Researcher: The target is a VOC family protein from unclassified Nocardioides, possibly just one domain of it.

Target sequence: MSMVADGPIIQIGCVVDDLDKAEQTYSASFGITRWSRFTGVAFAPERTTYRGAPADLEIDVSLGYSGTQQVELIQPVRGRSIYTEFLERSGPGVHHLAWAVDNMADALDRARATGLVVVQQGEMNGMEFAYLETPGMGTHFVELMRLSPQMREGFAAMQAAAAVPETLA

Starting minibinder: MDEIEEKALEMLEELADDEGIDAIKSLLSNSEDAQKFAKEFFDITNDDDDDDDNNLIPFIMFIIYYLAGRILQERGQ

Predicted complex (target, then binder):
């Protein structure tokens, strides 16, 4: 019994071409009204690969919560990536489902053993990530994330803050 | 503990003491406030040899978020 990951889905990720419009759509009709936006998230080529080659890329990211479910909106800013591939081939949409893993190397070994292909991976300050193409599931990727305890706490703080009603008159 | 985390906690505690706990809550609920705080932190702690990937503002924002959460818990918020 060699699961790649077996906890809950921790994130639904979308790739969009207009982050403000995407936030507004979710806010206006689907109850995700608080977004934590991170602009200028850069992935250095020393720590990032895209389809086997070093990658130097940048995205803008918004994180919001529908109850306990994190929704991530990604707008690519610079550099070729699985995000720009997605926009070119499919337009904006749901790009990935994410699971947490405790050990990235072990999880990737198990993924490869079952025929899953790593198409983008890297690390940045307390997080490791990898995107998998999944044969037969062709419209989205699976993301694996190894999160430091501090990043798990940060996500929990954002989730808790998102649950507080706005106090605007 | 990381020197970056210790300094960030120090600055957040000062913010809470000087401007009150609502300033901490605003960091968690308003990403513009969090980004501004992270940029000010970066400017204060960054030296002349920081033109590599160690000075990522989004990473500092994550540190701010979890430390802010701890401060709110410690202060009964």
């Amino acid at each position: 019994m060699s699961m790649v990951a077996d906890g809950p889905i921790i994130q639904i990720g979308c790739v969009v071409d207009d982050l403000d419009k995407a936030e507004q759509t979710y806010s206006a009709s689907f109850g995700i009204t608080r977004w934590s936006r991170f602009t200028g998230v850069a992935f250095a080529p020393e720590r990032t690969t895209y389809r086997g080659a070093p990658a130097d890329l940048e995205i803008d990211v918004s994180l919001g919560y529908s109850g306990t479910q994190q929704v991530e909106l990604i707008q690519p800013v610079r550099g070729r990536s699985i995000y720009t591939e997605f926009l070119e081939r499919s337009g904006p949409g749901v790009h990935h489902l994410a699971w947490a893993v405790d050990n990235m190397a072990d999880a990737l070994d198990r993924a490869r053993a079952t025929g899953l292909v790593v198409v983008q991976q890297g690390e940045m300050n307390g997080m490791e990530f990898a995107y998998l193409e999944t044969p037969g599931m062709g419209t989205h990727f699976v993301e694996l994330m190894r999160l430091s305890p501090q990043m798990r706490e940060g996500f929990a703080a954002m989730q808790a803050a998102a649950a507080v009603p706005e106090t605007l008159a | 503990m990381d020197e970056i985390e210790e300094k960030a906690l120090e600055m957040l505690e000062e913010l809470a003491d000087d401007e009150g706990i609502d300033a901490i809550k605003s960091l968690l609920s308003n990403s513009e406030d969090a980004q501004k705080f992270a940029k000010e932190f970066f400017d204060i702690t960054n030296d002349d040899d920081d033109d590599d990937d160690n000075n990522l503002i989004p990473f500092i924002m994550f540190i701010i978020y979890y430390l802010a959460g701890r401060i709110l818990q410690e202060r009964g918020q």

Modeller: All structures and binding outcomes here are predicted, not measured.

Researcher: The first round makes binder replacements E5R and Y65M. Tell me plainly whether they help or harm binding.

Modeller: They harm predicted binding, and no reliable pose emerges. The binder's E5 only grazes target Q150, whereas Y65 rests on target S36, F38 and M158. Losing that broad ring may be the cost, though the replacements aren't separated.

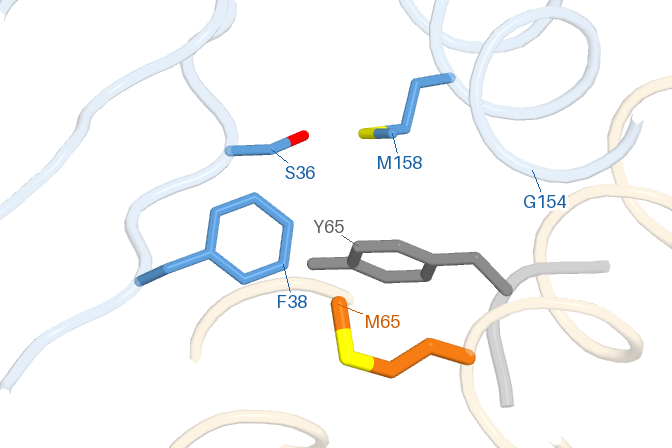
Y65M laid onto the earlier pose near target S36, F38, G154 and M158, with the old side chain gray, the new one orange and target residues blue. These views use one predicted model apiece and draw its polar contacts as dashes; only those that persist from model to model count as bonds in the text.

Researcher: Back on the starting design, does the binder attach better after S29L and F62M?

Modeller: Yes, far better in the prediction. In helix 2, serine hardly reaches target R34, while leucine packs against R34, A161 and V164. In helix 4, M62 keeps phenylalanine's contacts with target F38, M151, F155 and M158 and adds G154. Added nonpolar surface and a more flexible fit could both contribute. This becomes the reference, the best design so far.

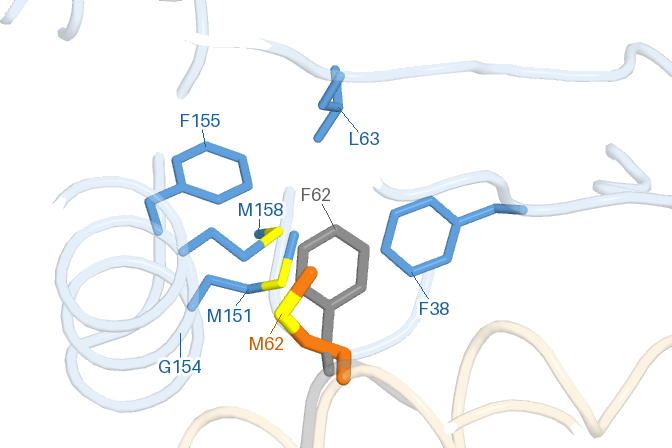
F62M with target F38, L63, M151, G154, F155 and M158.

Researcher: Rate L28V with N55Q as positive, negative or null for affinity.

Modeller: Negative, by the prediction. L28 lies against target A157, but the shorter valine only brushes A161. Position 55 goes from skimming target G40 and A42 to packing on A42 and hydrogen bonding to R47. Binder E5 gains a hydrogen bond to target Q150, while binder R70 loses its salt bridge to E153. The losses apparently outweigh the gains.

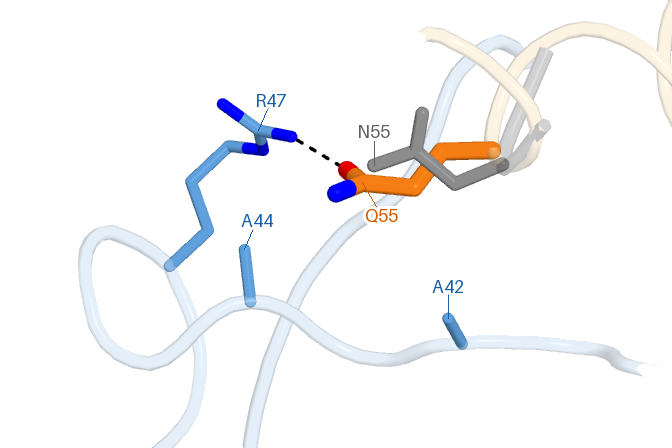
N55Q near target A42, A44 and R47, with the old binder laid onto the new pose.

Researcher: Do L29M and Y66F help or harm?

Modeller: They harm modelled binding. M29 touches the same target residues as leucine. Without tyrosine's hydroxyl, F66 keeps target E153 but loses Q150, which binder E5 now hydrogen bonds. Binder L28 also leaves target A157. The hydroxyl may suit that polar patch, but either replacement could be responsible.

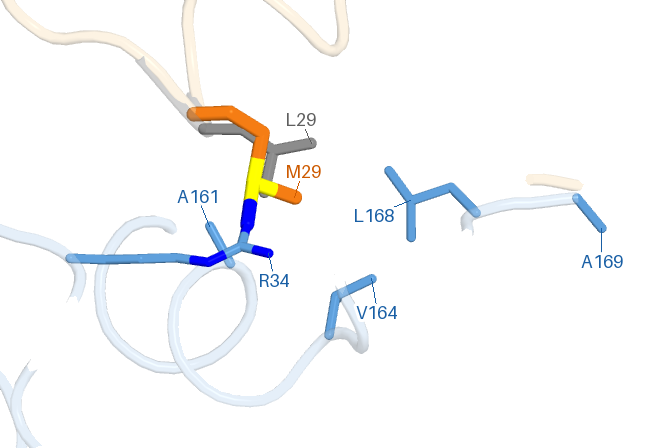
L29M with target R34, A161, V164, L168 and A169.

Researcher: Is attachment better after F59A and Y65M?

Modeller: No, it is predicted to be far worse, with no dependable pose. Two rings go at once: F59, which sits against target N125, and Y65. Both setbacks involving Y65M include a second replacement, so it is only a suspect.

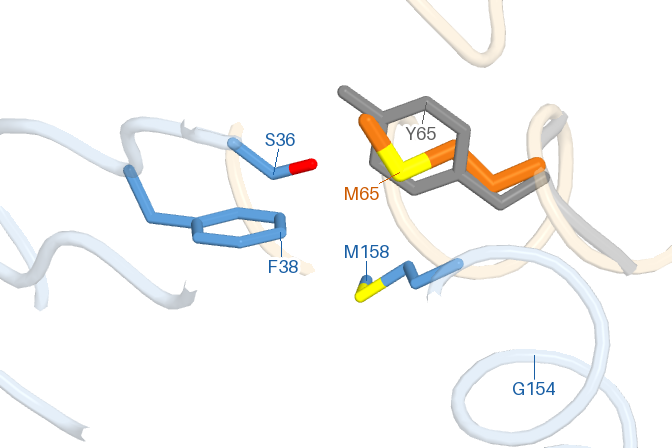
Y65M with target S36, F38, G154 and M158.

Researcher: How do you rate M61K for affinity?

Modeller: Positive, in the model. Like methionine, lysine lays its carbon chain against target F38, but it also hydrogen bonds to the backbone of target R37. That combination probably explains the gain. Binder Y65 picks up a hydrogen bond to target S36, although binder L28 and S31 lose packing on A157 and S36 respectively. K61 joins the reference.

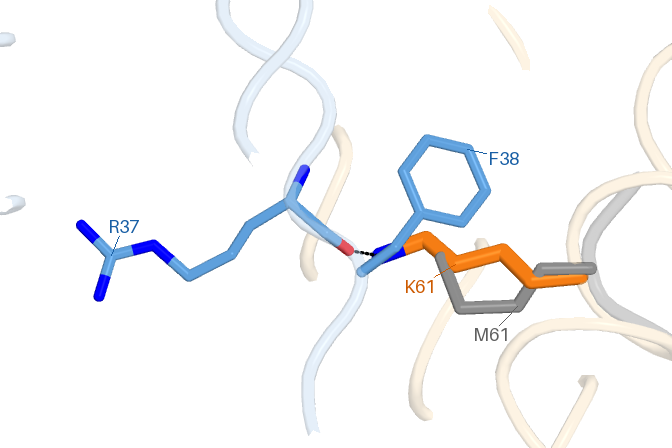
M61K with target R37 and F38.

Researcher: Tell me whether L29N and R70L help or harm.

Modeller: They harm predicted binding greatly. L29 packs on target R34, A161 and V164, with a backbone hydrogen bond to R34; polar asparagine scarcely touches R34 and A161. Leucine at 70 cannot keep arginine's salt bridge to target E153. New packing by binder S31 on S36 and binder I63 on Q150 seems too little to compensate.

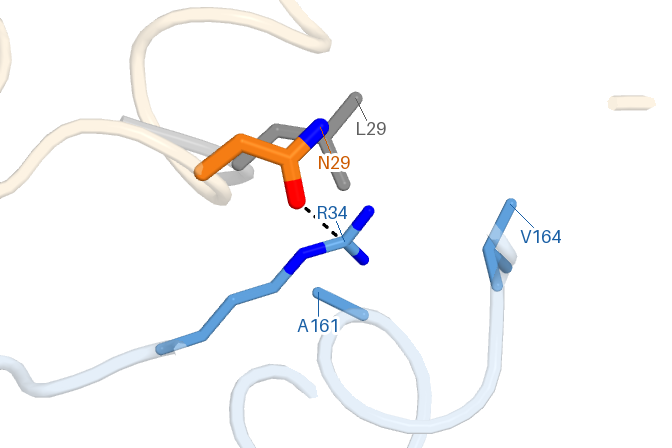
L29N with target R34, A161 and V164.

Researcher: Does the binder attach better with P58T?

Modeller: No, it is expected to attach less well. Proline, early in helix 4, contacts target F38 and V41, while threonine keeps only F38. Binder N54 gains packing on target G40, and binder N55 a hydrogen bond to A42's backbone, but losing V41 may matter more in this design.

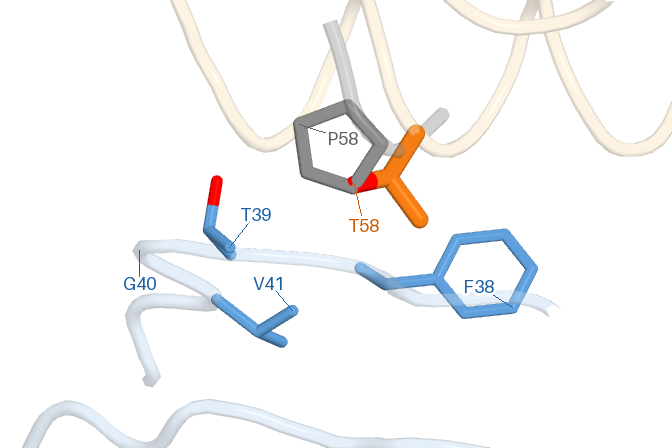
P58T with target F38, T39, G40 and V41.

Researcher: Rate I63V for affinity.

Modeller: Null, most likely, as computed. Neither side chain holds a steady contact with the target here, so trimming one methyl group plausibly matters little. The reference keeps isoleucine.

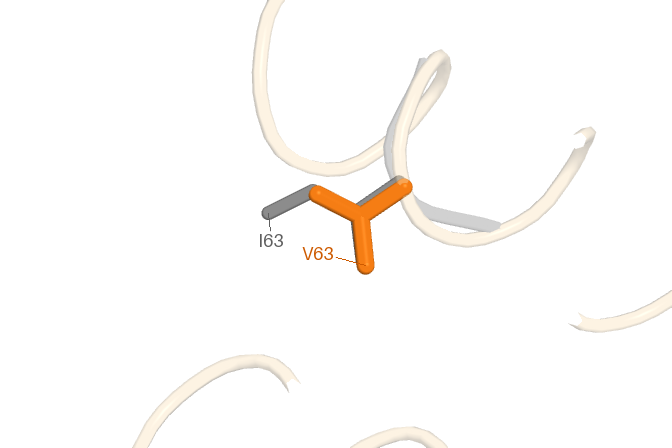
I63V, with no target residue close enough to draw.

Researcher: Does P58T together with G69L help or harm?

Modeller: It helps predicted binding. T58 again gives up target V41, but leucine at 69 packs on target A157, which glycine barely reaches. Binder L28 settles on A157 and A161, and binder S31 on S36, while binder N55 and Y65 lose packing on A42 and F38 respectively. Since P58T alone hurts this same reference, G69L probably supplies the gain by filling space beside a small alanine. Both enter the reference.

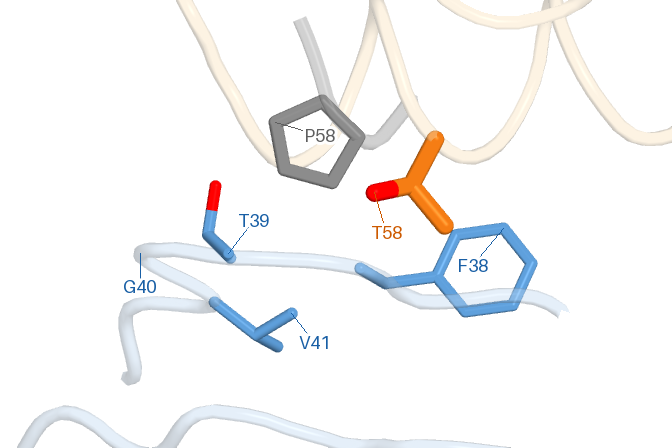
P58T with target F38, T39, G40 and V41.

Researcher: Is attachment better after L29V and N55F?

Modeller: No, the prediction is far worse and offers no trustworthy pose. L29 now spans target R34, A161, V164 and A169, which may be beyond valine's reach. N55 hydrogen bonds to the backbone of target A42, something a phenyl ring cannot do. Either change could be the cause.

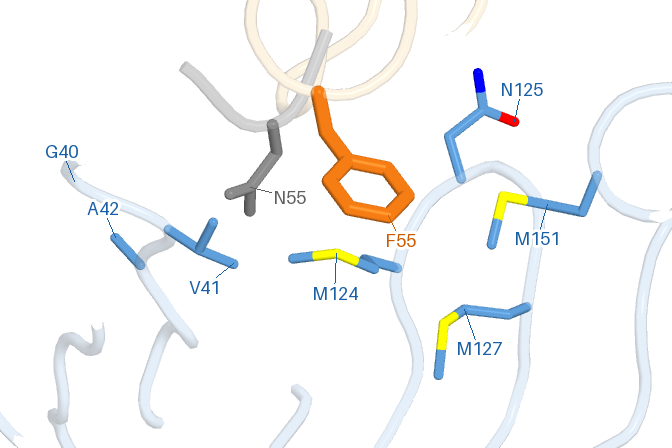
N55F with target G40, V41, A42, M124, N125, M127 and M151.

Researcher: Rate Y66G with L67E.

Modeller: Strongly negative for predicted affinity, with no convincing pose. Y66 covers target Q150, E153 and G154, whereas L67 has no lasting target contact. Glycine removes the ring and can loosen a helix; glutamate adds charge at a formerly nonpolar position. This round cannot separate those effects.

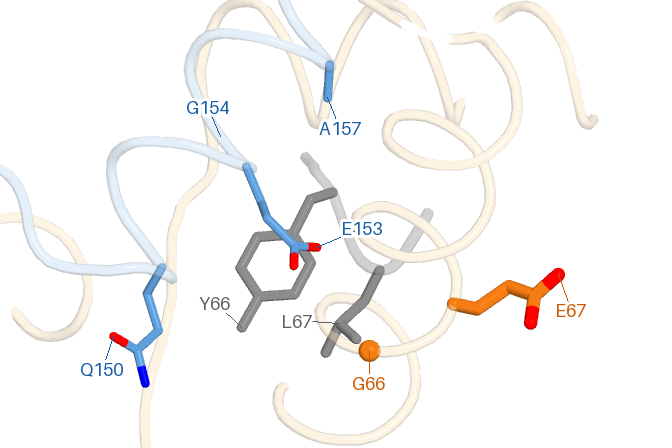
Y66G and L67E laid onto the earlier pose near target Q150, E153, G154 and A157.

Researcher: Does F42I, in the binder's helix 3, help or harm?

Modeller: It harms modelled binding severely. Neither residue steadily touches the target, so contacts don't explain it. Perhaps the ring supports the binder's own fold.

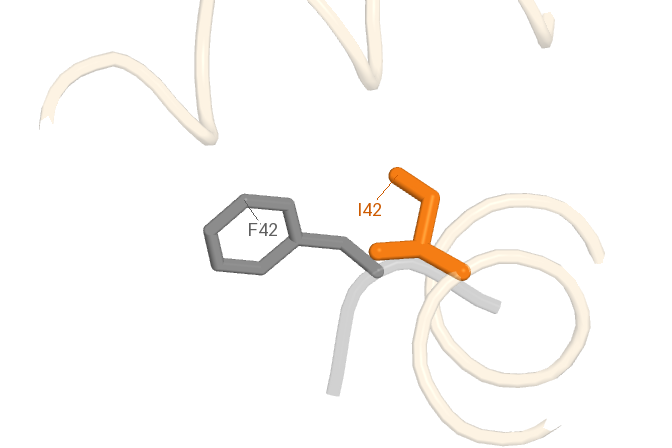
F42I, with no target residue close enough to draw.

Researcher: Does the binder attach better after F41V and R70K?

Modeller: No, it is predicted to attach about as before. Binder position 41 has no steady target contact either way. Lysine keeps the positive charge but loses the bridge to target E153, and binder Y66 slips off G154. The bridge therefore looks dispensable here, which points toward L29N in the earlier pairing with R70L, without proving it. The reference stays.

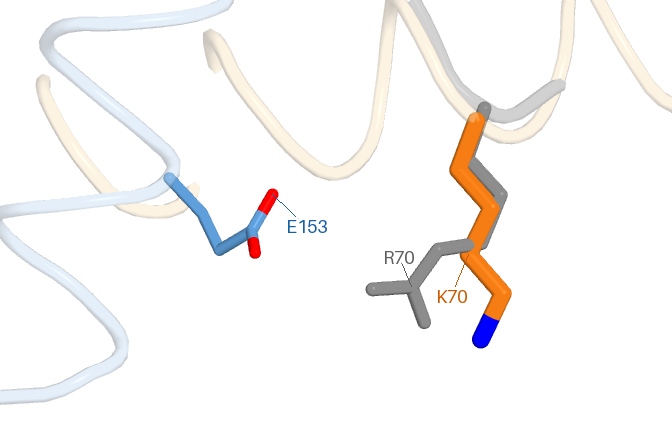
R70K with target E153.

Researcher: Rate Y66G by itself.

Modeller: Strongly negative in the prediction, again without a reliable pose. Glycine has no side chain to cover target Q150, E153 and G154, and may also destabilize helix 4. It is enough to account for the earlier result with L67E, whose own effect remains unknown.

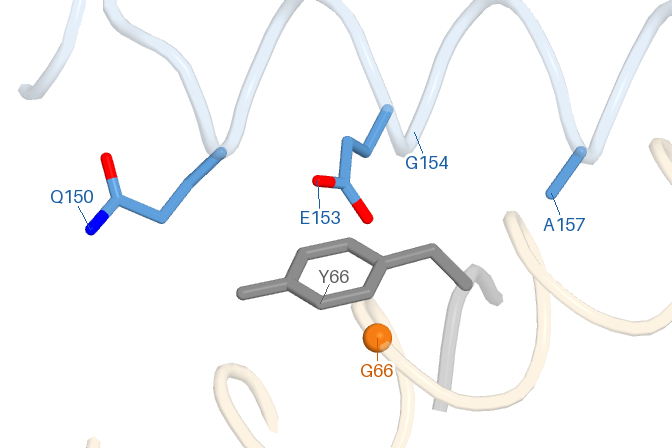
Y66G laid onto the earlier pose near target Q150, E153, G154 and A157.

Researcher: Which design is best overall?

Modeller: The one carrying S29L, P58T, M61K, F62M and G69L. It is predicted to bind far better than the start, with a confidently modelled interface.

Final sequence: MDEIEEKALEMLEELADDEGIDAIKSLLLNSEDAQKFAKEFFDITNDDDDDDDNNLITFIKMIIYYLALRILQERGQ

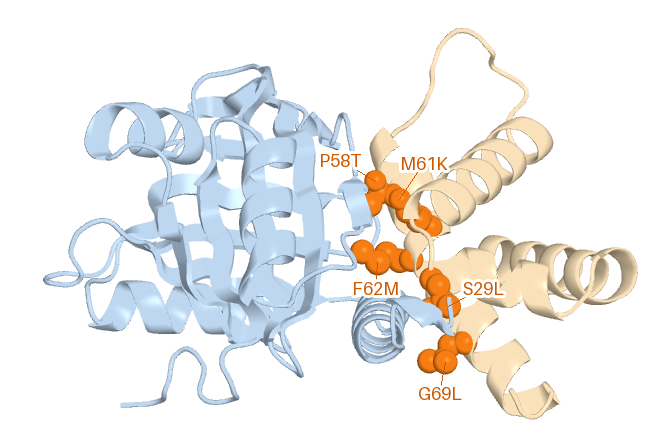
The final complex, with the target pale blue, the binder pale orange and side chains that differ from the start as orange spheres.

Researcher: What does this target want from a binder?

Modeller: The predictions favor nonpolar packing along the target's helix from Q150 to A161, with hydrogen bonds around S36 to A42. On the binder, that means methionine at 62 against target F38, M151, F155 and M158, and leucines at 28, 29 and 69 covering target A157, A161 and V164. They favor lysine at 61, pairing contact on F38 with a backbone hydrogen bond, and a large ring at 66, preferably tyrosine.

Binder F59, Y65 and N55 seem worth keeping, though their evidence, like that for L28, L29 and M62, comes from paired replacements. T58 is carried along with no demonstrated benefit, and the salt bridge from binder R70 appears optional. The predictions argue against glycine at 66, shorter or polar side chains at 29, shortening L28, and isoleucine in place of binder F42, even though that residue makes no steady contact with the target.